Engineer: The target is a glutathione transferase from rosids, possibly one domain of it: MAVLELWKEVEAHQFDSPSSKIAWEAFYKPFFGMVTDSAAVEENEGKLAKVLDVYEARLTQSKYLASDCFTLADLHHLPNIQCLLATPAKKLIDSRPHVCAWVKEITARPAWSKVLAMQKQ

The starting design is a 68-residue minibinder: MSAEEFRARTNAVFEAAGVESLADLSDATRAELESISIEVFRDKGYDMDDPNNRLYAYNLTHYAWLLR

Structure prediction before any mutation:
Amino acid sequence: MAVLELWKEVEAHQFDSPSSKIAWEAFYKPFFGMVTDSAAVEENEGKLAKVLDVYEARLTQSKYLASDCFTLADLHHLPNIQCLLATPAKKLIDSRPHVCAWVKEITARPAWSKVLAMQKQ
Amino acid sequence: MSAEEFRARTNAVFEAAGVESLADLSDATRAELESISIEVFRDKGYDMDDPNNRLYAYNLTHYAWLLR
Repeated sequence: MAVLELWKEVEAHQFDSPSSKIAWEAFYKPFFGMVTDSAAVEENEGKLAKVLDVYEARLTQSKYLASDCFTLADLHHLPNIQCLLATPAKKLIDSRPHVCAWVKEITARPAWSKVLAMQKQ
Repeated sequence: MSAEEFRARTNAVFEAAGVESLADLSDATRAELESISIEVFRDKGYDMDDPNNRLYAYNLTHYAWLLR
């Protein structure tokens, strides 16, 4: 219980902000024909790299963030991770072996798990 | 659909709902917003039966609130 709530809070308060800013600037803006703010992307890649360093260390000790099993703490990452993989920020995931393996694992889950992610609060 | 049109349509939905927080939106209002976001991607030729593409639309709905 406490470990699950901790990692849900890490997603909500640490992962979400930098990943959202990168997704907006590097995925959605180009989609709408708008110009990426490169400085904002660089700043938030720096913040995201620090978050992913914490994840990399955790994932050497656990298959999923909160548990040996997939939980809501992993699920809540899917919307922004899907966008990040379509941007140059993918390098931040690819350079971290345990984060990379975790991302591959959670994005390969059946379509119903992805539908549940869309109901994130 | 342009960014300006998207923002105008989603803002009209937010104004009609009259809520102070995204958490207060009804399921019907959320479905309306998601439908607008799906239309953005469908107009560009995306297959919106693909759950990966649905995640893009879901995320876009959250950004609409932040940018309102």

Where do they meet?

Analyst: Binder helices 1 and 2 cover the target's Phe31 and Phe32. Helix 3 runs past the target's Trp24 and Tyr28, its Pro79 to Cys83 stretch, and its Lys114 and Met118. All structures and binding effects here are computed, not measured. In each contact, the binder's residue comes first and its target partners follow.

Engineer: The first mutant is K44R, L55R and N59A. Lys44 touches Phe31; Leu55 touches Leu78, Pro79, Gln82 and Lys114; Asn59 hydrogen-bonds to Asn80 and the Pro79 backbone. Does the modelled complex tighten or loosen?

Analyst: It loosens greatly, so the start remains the working design. Arg44 keeps Phe31, Arg55 moves toward Trp112 and Leu116, Ala59 hardly reaches the target, and the binder shifts. Losing the asparagine's bonds and charging a hydrophobic position may both contribute.

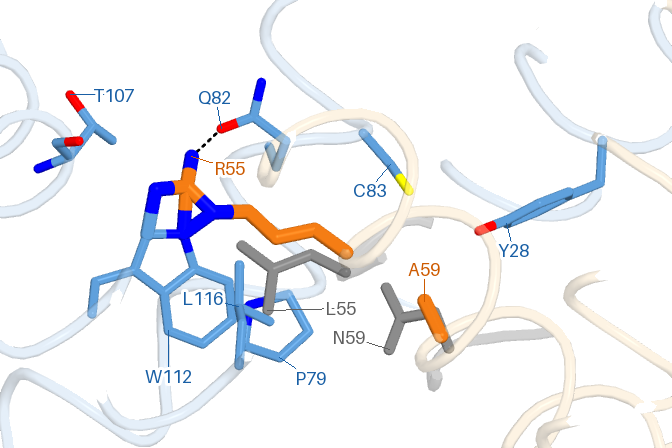
L55R and N59A near target Pro79, Gln82 and Trp112, with old side chains gray, new ones orange and target residues blue. Each close-up shows one of several predicted models, with close polar atoms joined by dashes; only those that persist from model to model count as bonds in the text.

Engineer: K44Y and N59I replace the same Phe31 contact and hydrogen-bonding asparagine. Is the binder likely to be stickier?

Analyst: No, likely far less sticky. Tyr44 gains hydrogen bonds to the Pro30 and Phe31 backbones. Ile59 rests on Tyr28 and Pro79, but its side chain cannot hydrogen-bond, which probably outweighs that gain.

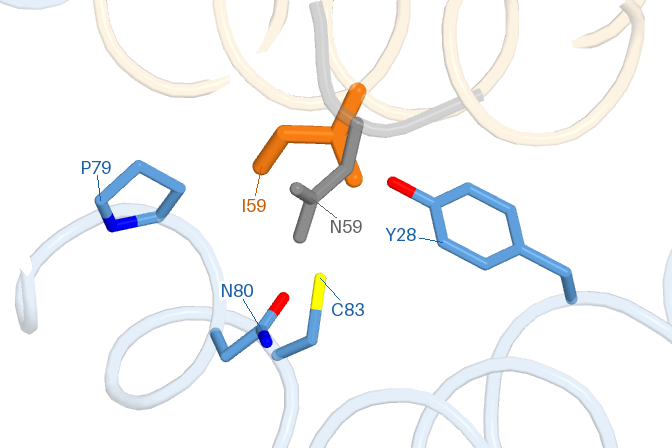
N59I beside target Tyr28, Pro79 and Asn80.

Engineer: Tell me whether M1I with Y56W affects binding. Met1 grazes Phe32, while Tyr56 lies against Phe27, Gln82 and Cys83.

Analyst: It seems to: predicted binding weakens. Ile1 has no stable partner. Trp56 keeps the tyrosine's contacts and adds a hydrogen bond to the Gln82 backbone, although Phe41 loses Tyr28. The contacts don't clearly explain the decline.

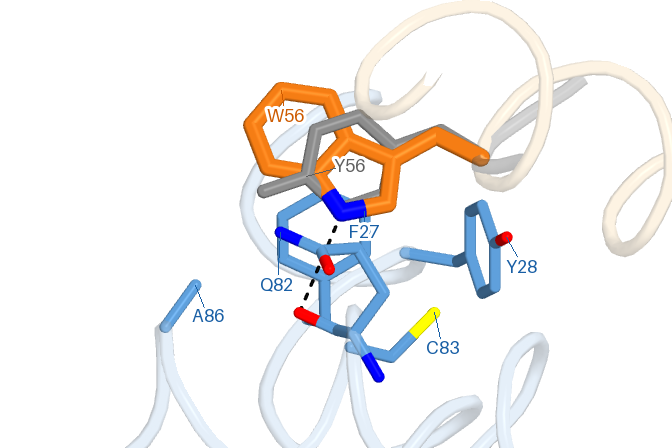
Y56W among target Phe27, Gln82 and Cys83.

Engineer: In the model, do A3Y, V40A and P51D tighten or loosen the complex? Ala3 touches Phe32, Val40 touches Phe31 and Phe32, and Pro51 touches Ala111 and Lys114.

Analyst: They tighten the modelled complex, and all three enter the working design. Tyr3 spans Trp24, Phe32 and Met34, while Ala40 keeps only Phe31 and Asp51 only Ala111. Asn59 also gains a hydrogen bond to Tyr28. The new ring plausibly helps by covering more hydrophobic surface, though no mutation is isolated.

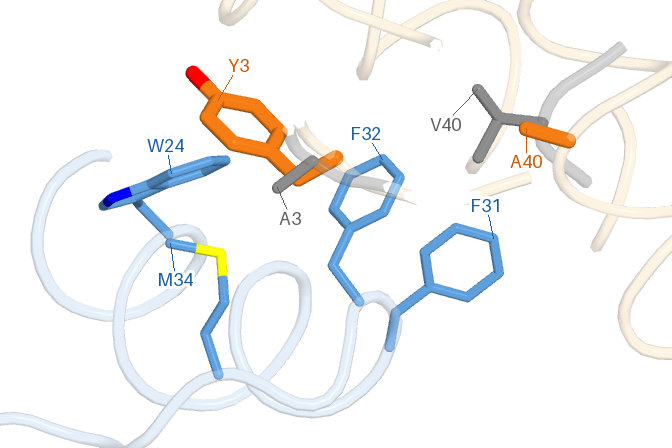
A3Y and V40A with target Trp24, Phe31, Phe32 and Met34.

Engineer: Are K44Q, Y58R and L60R likely to make it stickier? Lys44 bonds to the Phe31 backbone, Tyr58 meets Val115 and Met118, and Leu60 sits against Tyr28 and Phe32.

Analyst: No, likely much less sticky. No reliable binding arrangement emerges, so the new contacts are unknown. A charge in place of leucine among the target's aromatic rings is one plausible cause.

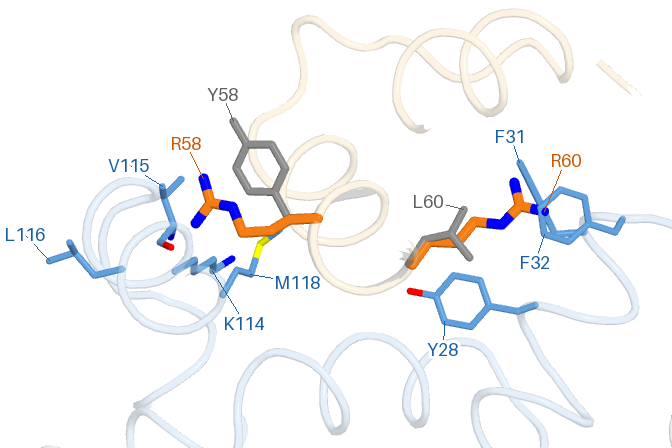
L60R and Y58R laid onto the earlier design's pose, near target Tyr28, Phe32 and Met118.

Engineer: Do D51G, Y56Q and L60Q affect binding? Asp51 touches Ala111, Tyr56 covers Phe27, Gln82 and Cys83, and Leu60 covers Tyr28 and Phe32.

Analyst: They seem to: predicted binding weakens sharply, and the binder cannot be placed with confidence. Two glutamines probably strip hydrophobic surface from helix 3, and glycine may make its start floppier.

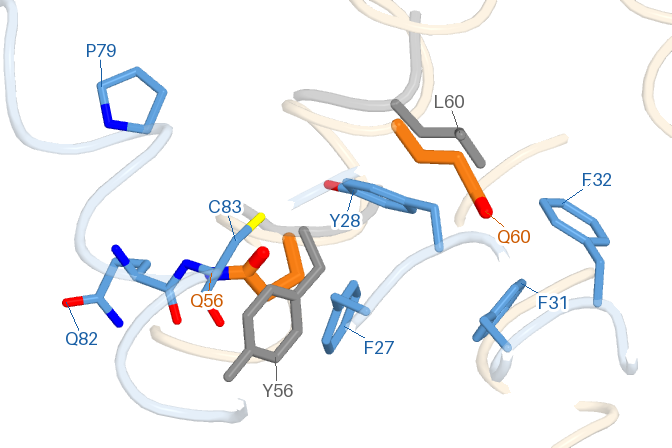
Y56Q and L60Q near target Phe27, Tyr28 and Phe32.

Engineer: Take F41H, L55K and Y56F. Phe41 touches Phe31; Leu55 touches Gln82, Lys114 and Met118; Tyr56 touches Phe27, Gln82 and Cys83. Tighter or looser?

Analyst: Far looser in the model. His41 and Phe56 retain their partners, but Lys55 turns toward Trp112 and Ser113 and the binder shifts. This echoes Arg55, suggesting that leucine helps seat the helix.

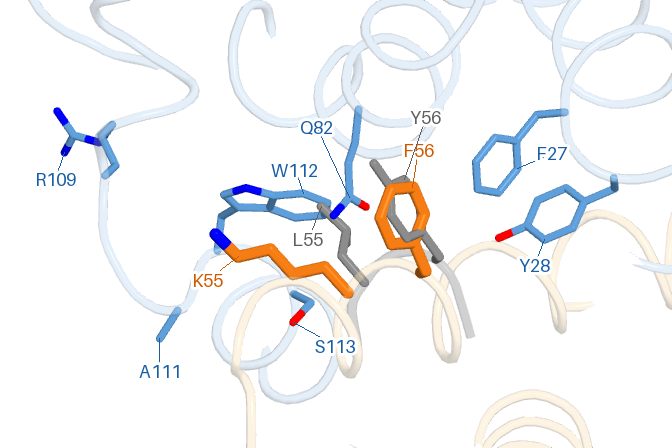
Y56F and L55K with target Phe27, Gln82, Trp112 and Ser113.

Engineer: Would S2N, N52E and L67T make the binder stickier? Ser2 brushes Phe32, Asn52 hydrogen-bonds to Lys114, and Leu67 leans on Trp24.

Analyst: No, likely less sticky. Asn2 stays marginal, Glu52 trades the hydrogen bond for contact with Gln82, and both Thr67 and Tyr63 lose touch with Trp24. Uncovering that target ring may be part of the cost.

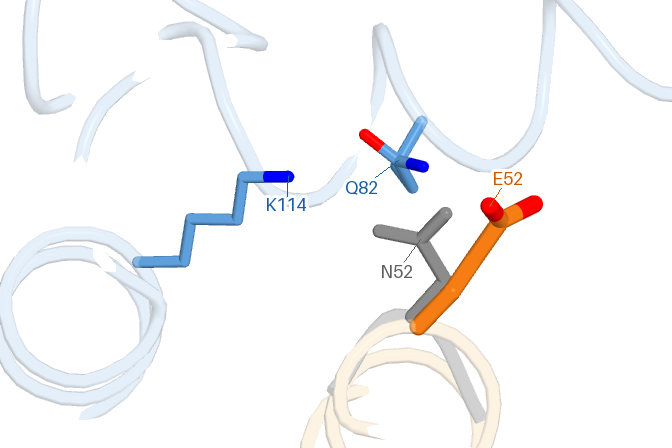
N52E beside target Gln82 and Lys114.

Engineer: Tell me whether Y3E, F6N and D51M affect binding. Tyr3 covers Trp24, Phe32 and Met34, Phe6 meets Phe32, and Asp51 meets Ala111.

Analyst: They seem to: computed binding is much weaker, with no dependable placement. Helix 1 swaps two rings for polar groups, which probably suit the target's greasy patch poorly.

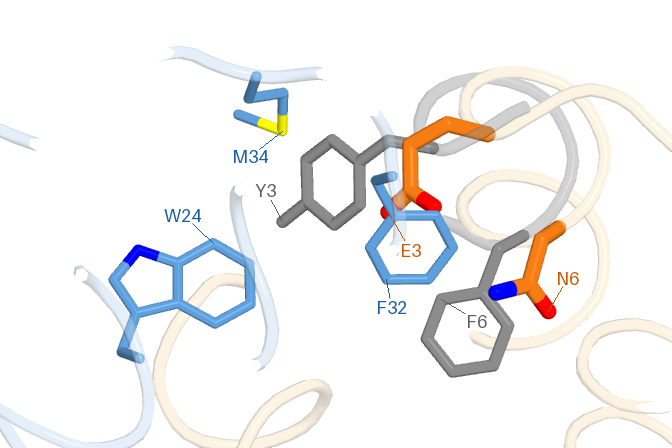
Y3E and F6N overlaid on the earlier design's pose, by target Trp24, Phe32 and Met34.

Engineer: Do N52D and Y58E tighten or loosen the complex? Asn52 bonds to Lys114, and Tyr58 rests on Val115 and Met118.

Analyst: They loosen it in the model. Asp52 forms a salt bridge with Lys114 and a hydrogen bond to Gln82, but Glu58 keeps only Met118, Asn59 loses its Asn80 bond, and Tyr63 leaves Trp24. The new charge pair apparently cannot repay those losses.

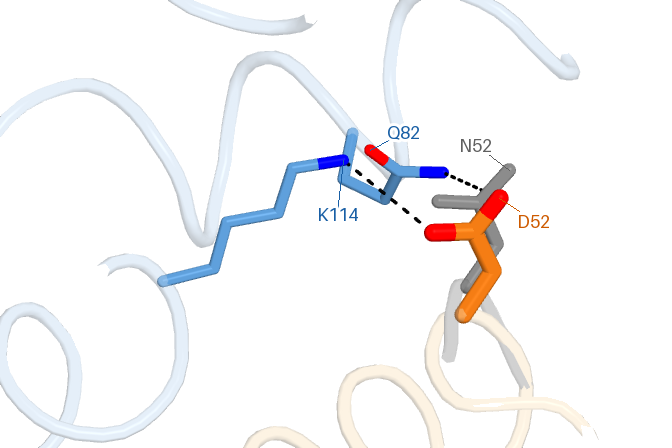
N52D with target Gln82 and Lys114.

Engineer: Is a mutant with Y56R, Y58F and L60Y likely to be stickier? Tyr56 contacts Phe27, Gln82 and Cys83; Tyr58 contacts Val115 and Met118; Leu60 contacts Tyr28 and Phe32.

Analyst: No, likely far less sticky, and the complex is too uncertain to read contacts from. Arginine may replace the ring at 56 poorly, and tyrosine may crowd the space that leucine fills.

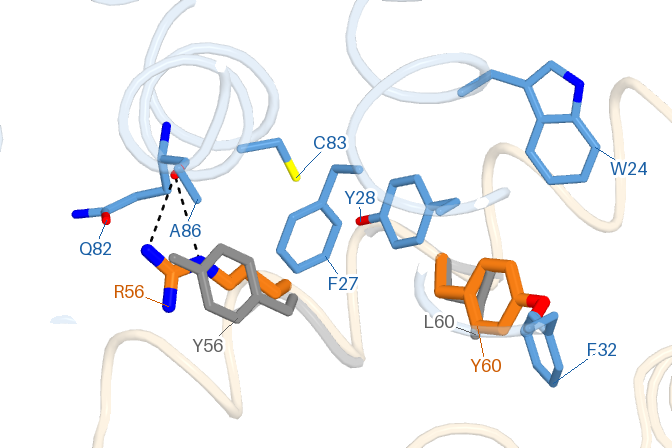
Y56R and L60Y near target Phe27, Tyr28 and Phe32.

Engineer: Do N59S and L60M affect binding? Asn59 hydrogen-bonds to Tyr28, Asn80 and the Pro79 backbone, while Leu60 touches Tyr28 and Phe32.

Analyst: They seem to: predicted binding drops steeply. Met60 keeps both partners and adds Phe31, but of the three hydrogen bonds Ser59 retains only the one to Tyr28. Serine is probably too short to bridge the site as the amide does.

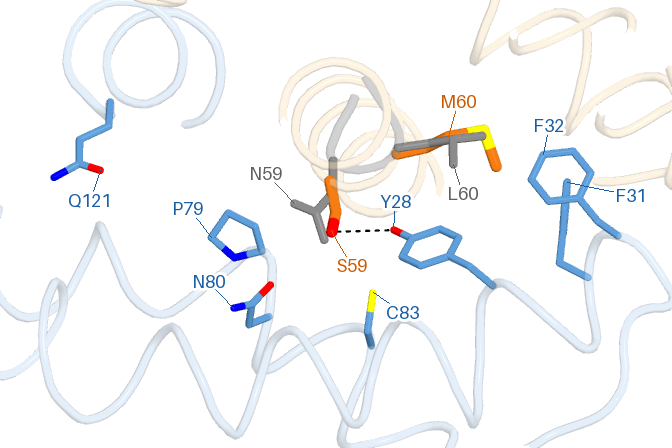
N59S and L60M among target Tyr28, Phe31, Pro79 and Asn80.

Engineer: Y46W changes a loop residue touching Phe31, and N59Y replaces that same bridging asparagine. Does the modelled complex tighten or loosen?

Analyst: It loosens. Trp46 adds Phe27, and Tyr59 lies against Pro79, Gln82 and Met118 without the asparagine's hydrogen bonds. Leu55 loses Gln82 and Met118, so the ring at 59 may also displace its neighbour.

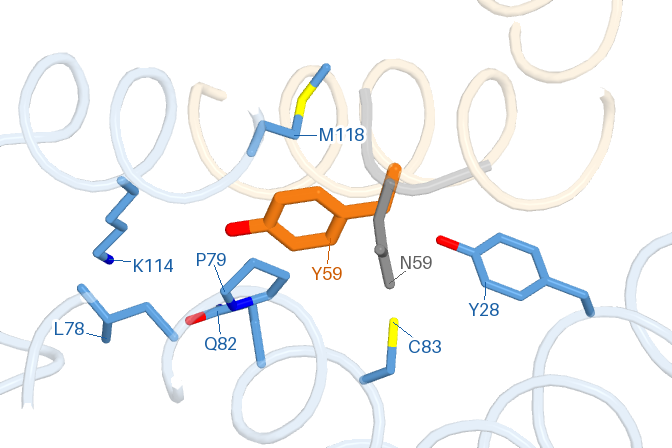
N59Y beside target Pro79, Gln82 and Met118.

Engineer: Are Y3N and L60T likely to make it stickier? Tyr3 spans Trp24, Phe32 and Met34, and Leu60 meets Tyr28 and Phe32.

Analyst: No, likely much less sticky, with no convincing docked arrangement. Both replacements are smaller and more polar, which presumably leaves the target's Phe32 patch poorly covered by two helices at once.

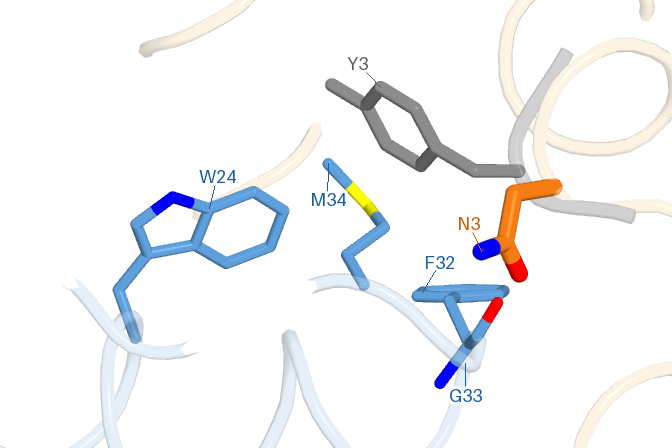
Y3N laid onto the earlier design's pose, near target Trp24, Phe32 and Met34.

Engineer: Tell me whether Y3R, Y58F and N59D affect binding. Tyr3 covers that same patch, Tyr58 meets Val115 and Met118, and Asn59 bonds to Tyr28, Pro79 and Asn80.

Analyst: They seem to: predicted binding weakens greatly, and the binder's position is unresolved. Aspartate lacks the amide that donates a hydrogen bond to a backbone carbonyl, and arginine brings charge to a hydrophobic surface. Either could be responsible.

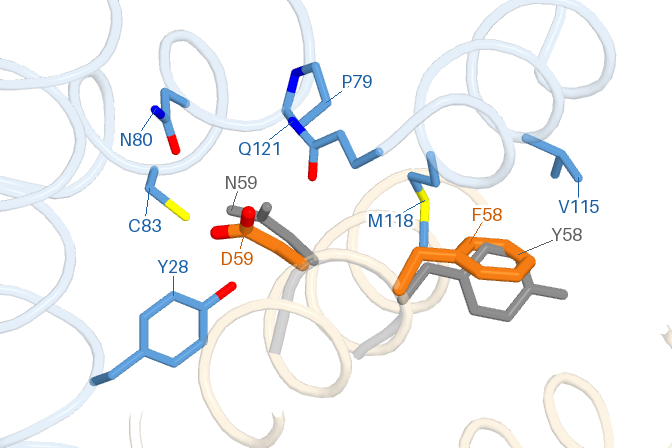
N59D and Y58F overlaid on the earlier design's pose, by target Pro79, Asn80 and Met118.

Engineer: Do A40M and L55Y tighten or loosen the complex? Ala40 touches Phe31, and Leu55 touches Gln82, Lys114 and Met118.

Analyst: They loosen the modelled complex greatly. Met40 adds Phe32, but Tyr55 sits on Gln82 and Trp112, while Asp51 loses Ala111 and Asn52 its Lys114 bond. Like arginine and lysine, tyrosine may be too long for this position.

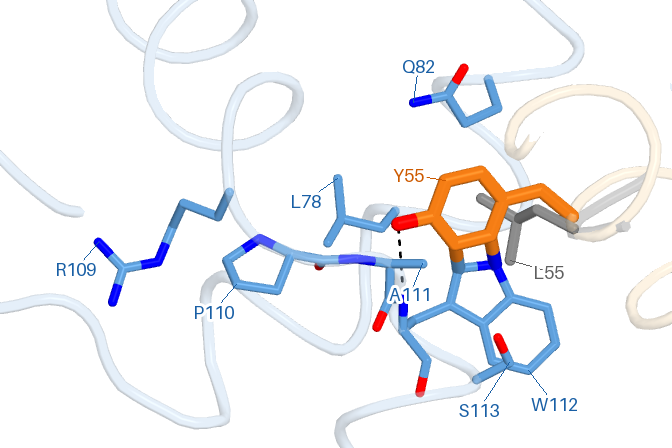
L55Y near target Leu78, Gln82 and Trp112.

Engineer: Would K44I, L55E and Y56H make it stickier? Lys44 bonds to the Phe31 backbone, Leu55 meets Gln82, Lys114 and Met118, and Tyr56 meets Phe27, Gln82 and Cys83.

Analyst: No, likely far less sticky, and no trustworthy complex appears. Isoleucine cannot make lysine's side-chain bond, and the middle of helix 3 probably becomes too polar.

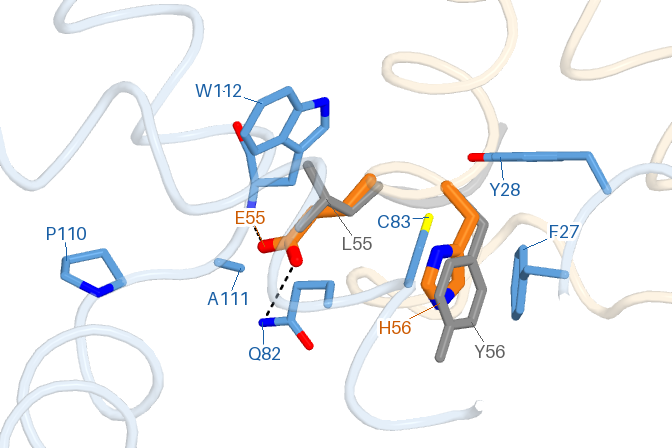
Y56H and L55E with target Phe27, Gln82 and Cys83.

Engineer: Do K44R and Y63Q affect binding? Lys44 touches Phe31 and bonds to its backbone. Tyr63 lies against Ser20, Trp24 and Tyr28 and hydrogen-bonds to Asn80.

Analyst: They seem to: predicted binding improves, and both join the working design. Arg44 keeps the lysine's contacts and adds Phe32. Gln63 still touches Trp24 and Tyr28, but bonds to the Ser20 backbone instead of Asn80. Arginine's broader reach or glutamine's slimmer fit may help; their effects aren't separated.

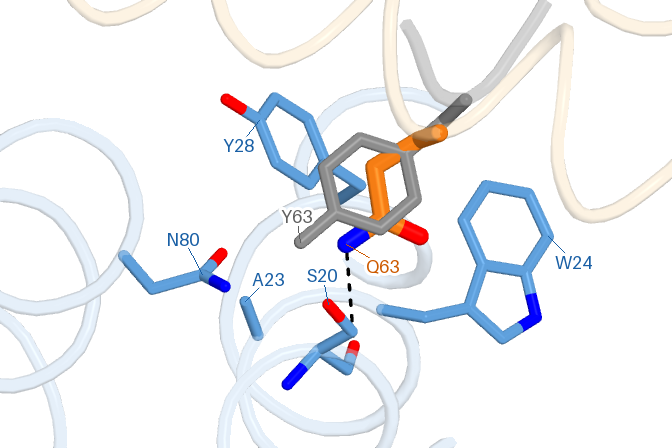
Y63Q among target Ser20, Trp24, Tyr28 and Asn80.

Engineer: Which design comes out best overall?

Analyst: The one carrying A3Y, V40A, K44R, P51D and Y63Q. It is predicted to bind far better than the start, with a confidently modelled interface: MSYEEFRARTNAVFEAAGVESLADLSDATRAELESISIEAFRDRGYDMDDDNNRLYAYNLTHQAWLLR

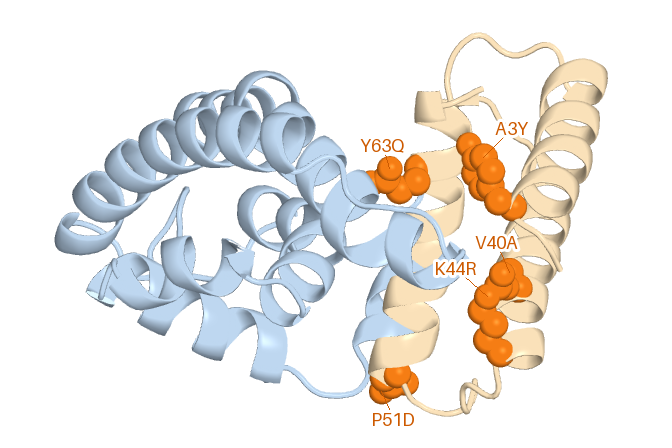
The whole final complex, with the target pale blue, the binder pale orange and side chains that differ from the start as orange spheres.

Engineer: What does this target want from a binder?

Analyst: The predictions favor broad cover of the target's Trp24, Phe27, Tyr28, Phe31 and Phe32. On the binder, that means aromatic rings at 3, 6, 41, 46 and 56, and leucines at 60 and 67. Another leucine, at 55, fits against the target's Pro79 and Gln82. They also favor polar groups that reach the target's backbone: Arg44 to Phe31, Gln63 to Ser20, and Asn59 to Pro79, with a further bond to Asn80.

They disfavor charged or bulkier residues at binder positions 55 and 60, polar replacements for the rings at 3, 6 and 56, and every substitute tried for Asn59. Because the mutations come in groups, these preferences are inferences. An extra hydrogen bond or salt bridge is not expected to help when it comes at the expense of that central fit.